Scientist: The target is a DUF559 domain-containing protein from unclassified Ignavibacteriota, possibly just one domain of it.

Target sequence: MKFIPYNTELKLRARELRKRLTKAERKIWADFLSSLNIPIKRQKVLDNYIVDFYCSKAKLVIEVDGDSHSTKDGIEYDEHRTAVLESFGLEVIRFTNDEVLFEFNKVQDTIIEKIASKAGIGIEELI

Starting minibinder: QSLEAILENNPEAYAILRQDVRLFKKAGLSDKEIYEEGYDGLEDYLDNISEEAFFILFAEAMSQ

Modelled complex:
């Protein structure tokens, strides 16, 4: 397993964020991720980032973002964050709030297929 | 496996756990909460370490 350092000082902030999930984050957690037969963590600290959801066995980060603003700074930050996480052997997948709220079946299918493939387990074992 | 061997084989994990313990004791977390946060934080870092070995590292870090 690849070494993934983490910034201990962010762990208190991560605990606070777990208490204040967005509507989309609450939906995907309560209705789907928490019920999977594989451990998934919320607001996980990895390196200098706090990610929305993390499956260590699948080496998968799942992000639920609002509409990304189109500013250059926002785009560059997201690209750098992804590059850092990928350098540790993690894959990052992202969904918008609208995808989670209004296209939930597609979001679930994408996540199930990704976890099953990356963790090397059958879909029936996940559900 | 002895305490000395566990520490020698896991120096980075122990150092990080010491920092977690220091932070969370200061923040007023219970021993159980500190254990859970430390285990969670190191799950990808500790390759093949048993829960017993982790507990030994945790107990040592808490004693400091």

Colleague: All structures and binding outcomes here are predictions, with no measured affinities behind them.

Scientist: The first candidate puts I16Y and L23F in the binder's second helix and D47E in a loop. What do the original residues touch?

Colleague: That's unclear, since the starting design has no reliable placement. Together, the mutations are predicted to strengthen binding greatly, making this the baseline. Tyr16 rests against target Phe3 and Tyr6, Phe23 against target Thr8, Glu9 and Leu12, and Glu47 forms a salt bridge with target Lys59. Broader rings and a longer acid may all contribute.

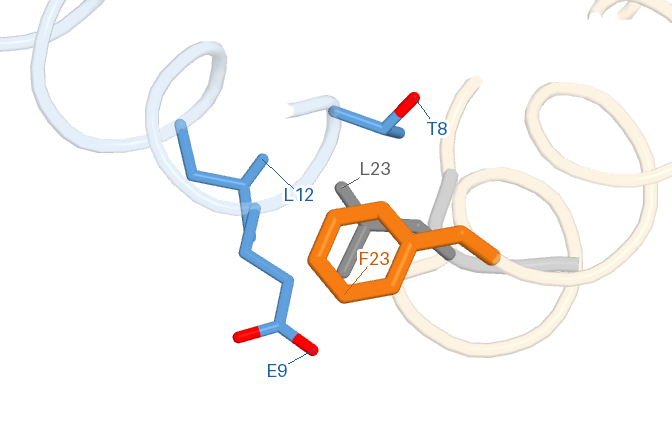
L23F beside target Thr8, Glu9 and Leu12, with the old side chain gray, the new one orange and target residues blue. Only one of the repeated predictions is pictured each time, with dashes for its possible hydrogen bonds; the discussion ignores those that don't recur across predictions.

Scientist: What about F24Y and A27P? Binder Phe24 lies against target Thr8, Lys11 and Leu12, and Ala27 against that same leucine.

Colleague: Predicted affinity decreases sharply, and no dependable pose remains. Proline may distort the helix, and tyrosine's hydroxyl may suit this patch poorly.

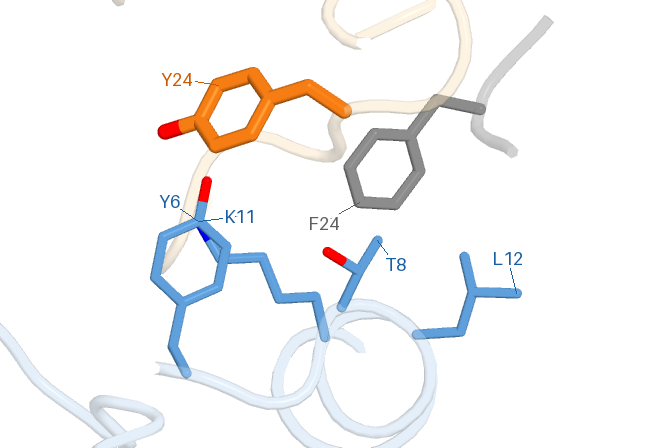
F24Y overlaid on the baseline pose, near target Tyr6, Thr8, Lys11 and Leu12.

Scientist: Next are N9E, G41I and Y45R. Binder Asn9 has no lasting contact, Gly41 grazes target Ile4, Tyr6 and Lys11, and Tyr45 meets target Phe3.

Colleague: The combination is expected to hurt. Ile41 packs against target Tyr6 and Lys11, Arg45 still meets Phe3, and Glu9 makes no stable contact. Losing an aromatic partner for Phe3 could be costly, but the effects aren't separated.

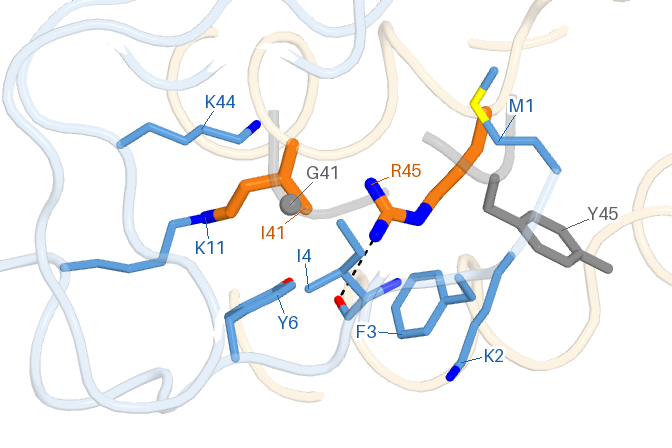
Y45R and G41I near target Phe3, Ile4, Tyr6 and Lys11.

Scientist: And G41S with D44T? Beside the lightly touching Gly41 in helix three, Asp44 contacts target Ile4, hydrogen-bonds to Tyr54 and Ser56, and pairs with Lys59.

Colleague: This candidate is less likely to bind, by the model. Ser41 hydrogen-bonds to target Tyr6 and Lys11, but Thr44 touches only target Met1. Neighboring binder acids also lose salt bridges, so Asp44 may anchor a polar network.

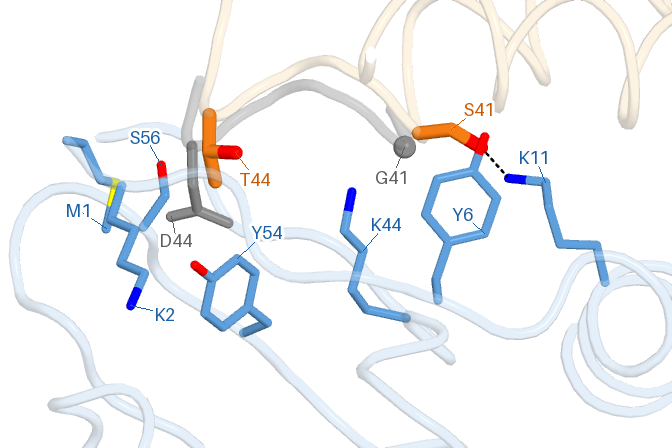
D44T and G41S near target Met1, Tyr6, Lys11, Tyr54 and Ser56.

Scientist: Suppose F23Y and F24Q replace both binder phenylalanines around target Thr8 and Leu12?

Colleague: That is predicted to be severely damaging, leaving no trustworthy placement. Both add polarity, which probably fits badly against the target's leucine.

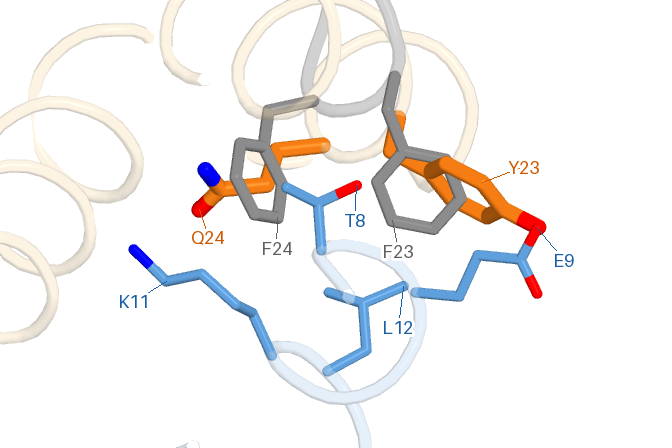
F23Y and F24Q with target Thr8, Glu9, Lys11 and Leu12.

Scientist: Then E33D and E37S, in helix three? Both glutamates pair with target Arg15, and Glu37 also with Lys11.

Colleague: They are predicted to weaken binding. Asp33 keeps its salt bridge, while Ser37 retains only a backbone hydrogen bond to target Lys11. The missing negative charge is a plausible cause.

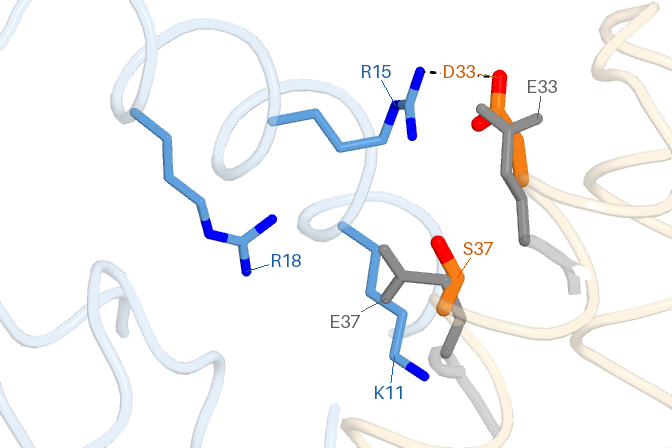
E37S and E33D near target Lys11, Arg15 and Arg18.

Scientist: How do E37R and E43T fare? Binder Glu37 bridges target Lys11 and Arg15, while Glu43 bridges target Lys41 and Lys44.

Colleague: Predicted affinity falls steeply, and the pose becomes uncertain. Removing these acids and adding a positive charge probably works against this basic surface.

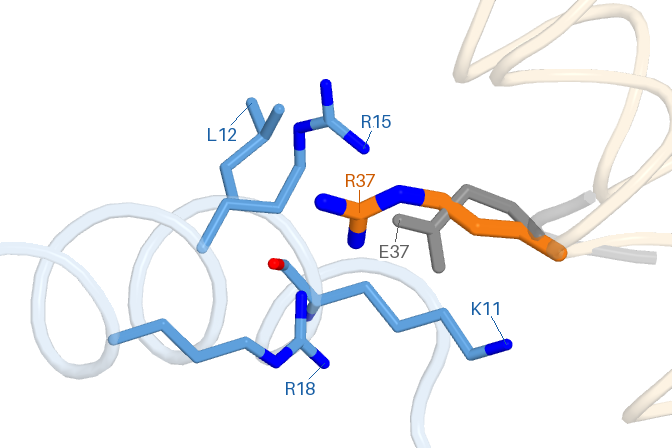
E37R overlaid on the baseline pose, near target Lys11, Leu12, Arg15 and Arg18.

Scientist: And E33D with E37K, changing the glutamates at target Arg15 again?

Colleague: The model makes binding much less likely, with no convincing pose. The candidate pairing Asp33 with Ser37 keeps a pose, so the further decline points to Lys37, presumably repelled by target Lys11 and Arg15.

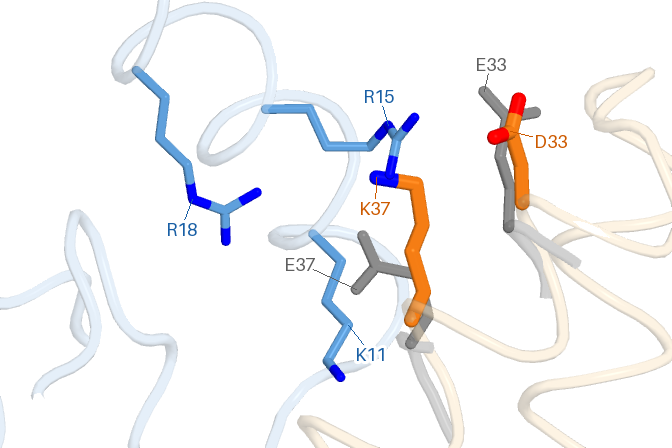
E37K and E33D overlaid on the baseline pose, near target Lys11, Arg15 and Arg18.

Scientist: What of Y16I and G41A? Binder Tyr16 sits against target Phe3 and Tyr6, and Gly41 brushes that tyrosine too.

Colleague: The pair is predicted to be damaging. Ile16 keeps the same partners and Ala41 meets target Tyr6, but binder Asp44 loses its hydrogen bond to target Tyr54. A ring at 16 may fit the aromatic patch better, though that isn't isolated.

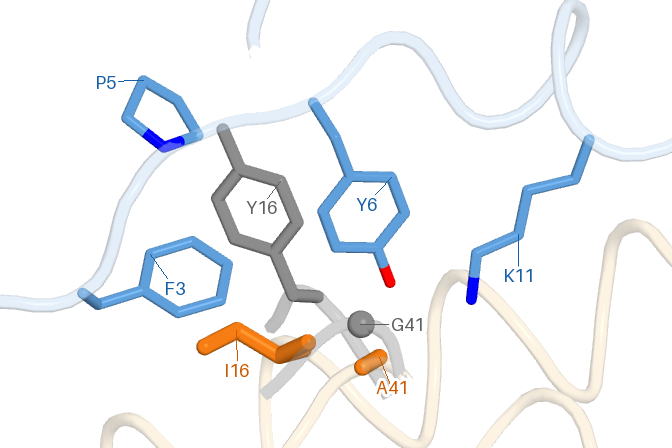
Y16I and G41A near target Phe3, Pro5, Tyr6 and Lys11.

Scientist: Now take F24Y with E47N. Binder Phe24 touches target Thr8, Lys11 and Leu12, and Glu47 pairs with target Lys59.

Colleague: These are expected to hurt considerably. Tyr24 keeps target Lys11 and Leu12 but loses Thr8, while Asn47 gives up the salt bridge and only skims target Met1. Binder Glu37 and Asp40 also stop pairing with target Lys11. Either the hydroxyl or the lost charge could be responsible.

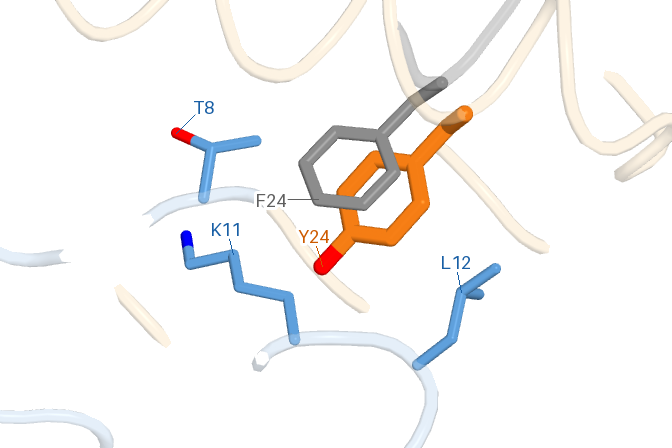
F24Y beside target Thr8, Lys11 and Leu12.

Scientist: What about G41I alone, given glycine's faint contact with target Ile4, Tyr6 and Lys11?

Colleague: Predicted affinity increases, and this becomes the baseline. Ile41 packs against target Tyr6, and binder Asp20 gains a salt bridge to target Lys11, though Glu37 loses some contact there. Isoleucine may fill a gap and steady the helix. That implicates N9E, Y45R or both in the earlier decline.

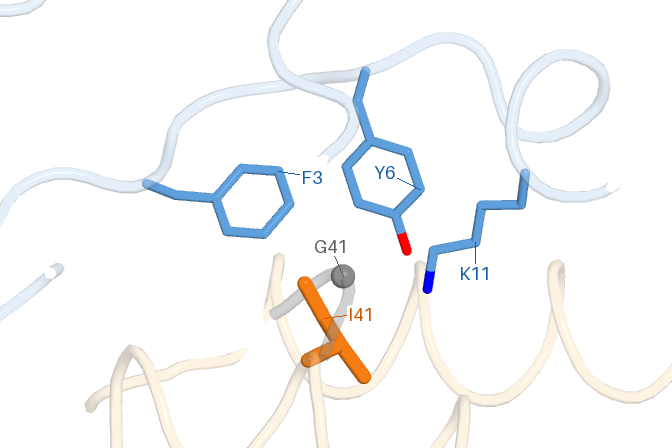
G41I near target Phe3, Tyr6 and Lys11.

Scientist: Next come F23L, E33I and E43D. Binder Phe23 covers target Thr8, Glu9 and Leu12, Glu33 pairs with target Arg15, and Glu43 touches target Pro39 and pairs with Lys41.

Colleague: They are predicted to weaken binding substantially. Leu23 reaches only target Leu12, Ile33 touches Arg15 without a salt bridge, and Asp43 keeps Lys41 but loses Pro39. Reduced coverage and lost charge probably both matter.

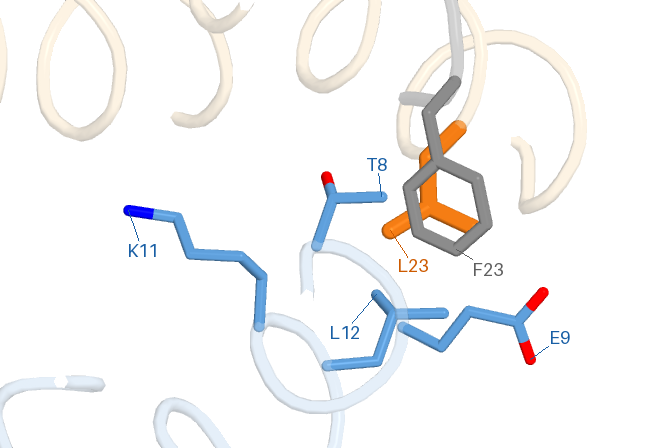
F23L beside target Thr8, Glu9, Lys11 and Leu12.

Scientist: And G38V with L42Y, in helix three? Neither original residue consistently touches the target.

Colleague: This candidate is predicted to be advantageous and becomes the baseline. The new residues make no steady contact either. Binder Gln19 gains target Thr8, while Ile41 loses target Tyr6 and Glu37 its salt bridge to target Lys11. The contacts don't explain the gain; the binder's own packing might.

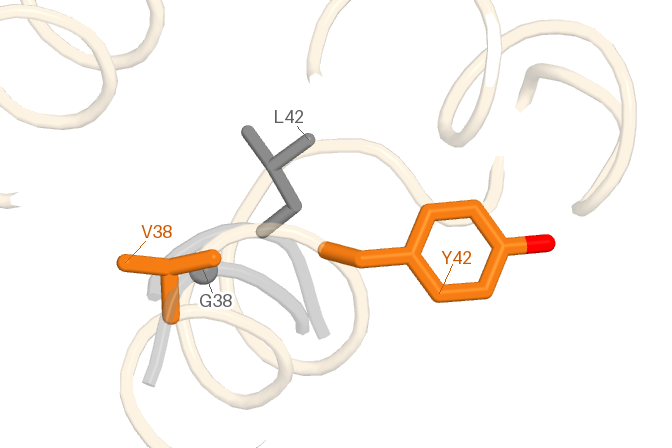
G38V and L42Y, with no target residue close enough to draw.

Scientist: What about I49L in a loop and F55E in helix four, both without regular target contact?

Colleague: They are predicted to be tolerated, with little change, so the baseline stays. Neither replacement engages the target, which may explain the indifference.

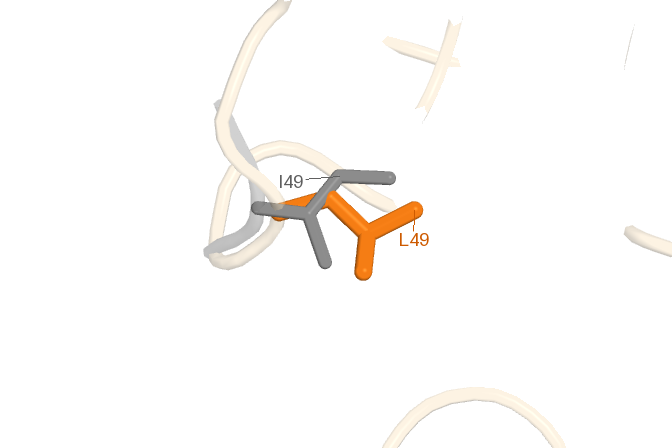
I49L, with no target residue within drawing range.

Scientist: And L7K with E8K, at first-helix positions that also lack stable target contact?

Colleague: The pair is expected to help and joins the baseline. Neither lysine settles against the target, so direct contacts offer no explanation.

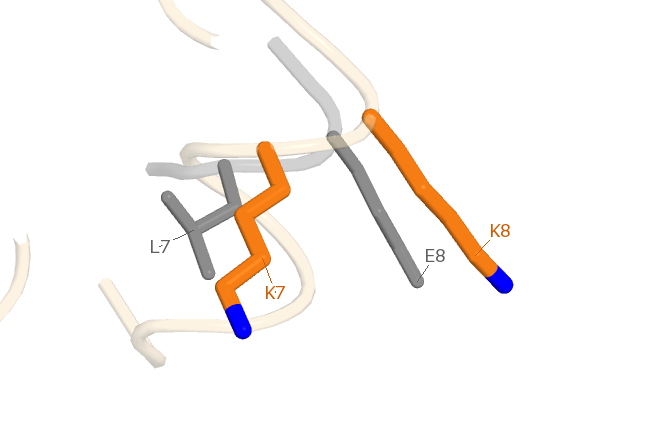
L7K and E8K, with no target residue near enough to show.

Scientist: How about F24D and D40Q? Binder Phe24 now rests on target Lys11 and Leu12, and Asp40 pairs with target Lys41 and Lys44.

Colleague: Predicted affinity drops heavily, with no reliable pose left. Charge replaces a hydrophobic ring while the lysines lose an acidic partner, and either could be disruptive.

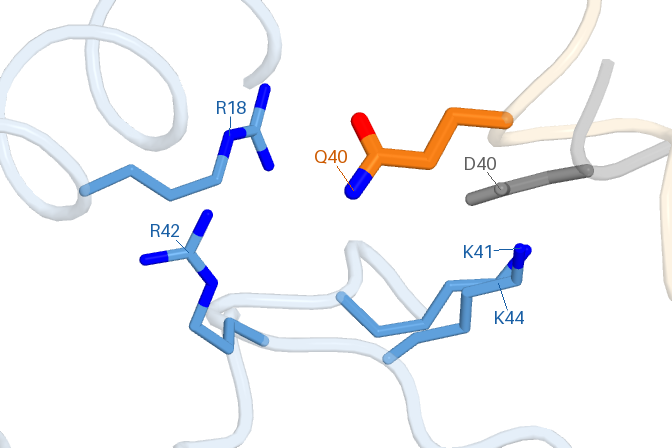
D40Q near target Arg18, Lys41, Arg42 and Lys44.

Scientist: Which design comes out best overall?

Colleague: The one carrying L7K, E8K, I16Y, L23F, G38V, G41I, L42Y and D47E. It has a confidently modelled interface and is far more likely to bind than the start, by the model.

Final sequence: QSLEAIKKNNPEAYAYLRQDVRFFKKAGLSDKEIYEEVYDIYEDYLENISEEAFFILFAEAMSQ

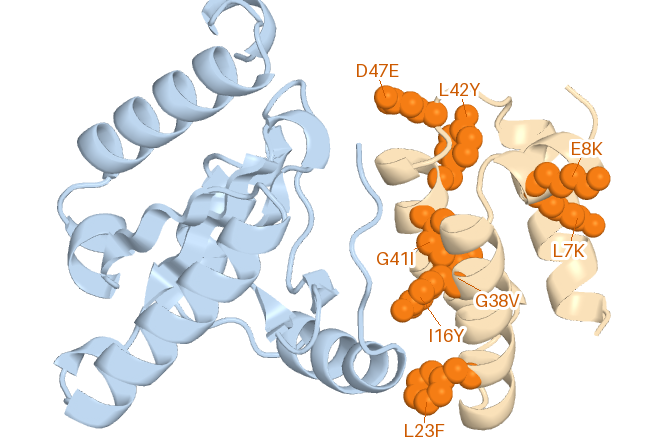
The final complex, with target pale blue, binder pale orange and side chains changed from the start as orange spheres.

Scientist: So what does this target want from a binder?

Colleague: The predictions favor aromatic packing flanked by acids. Binder Tyr16 and Tyr45 meet the target's N-terminal stretch around Phe3, while Phe23 and Phe24 cover target Leu12. Among the binder's acids, Asp20 pairs with target Lys11, Glu33 and Glu37 with Arg15, and Asp40, Glu43 and Asp44 with the Lys41 and Lys44 patch. Glu47 ends up paired with target Lys57. Isoleucine is favored over glycine at binder position 41, even without a lasting contact.

The predictions argue against smaller or more polar residues at binder positions 23 and 24, proline at 27, neutralizing the interface acids, and especially positive charge at 37. Most of that evidence comes from combined mutations, so it supports the pattern more firmly than any single substitution.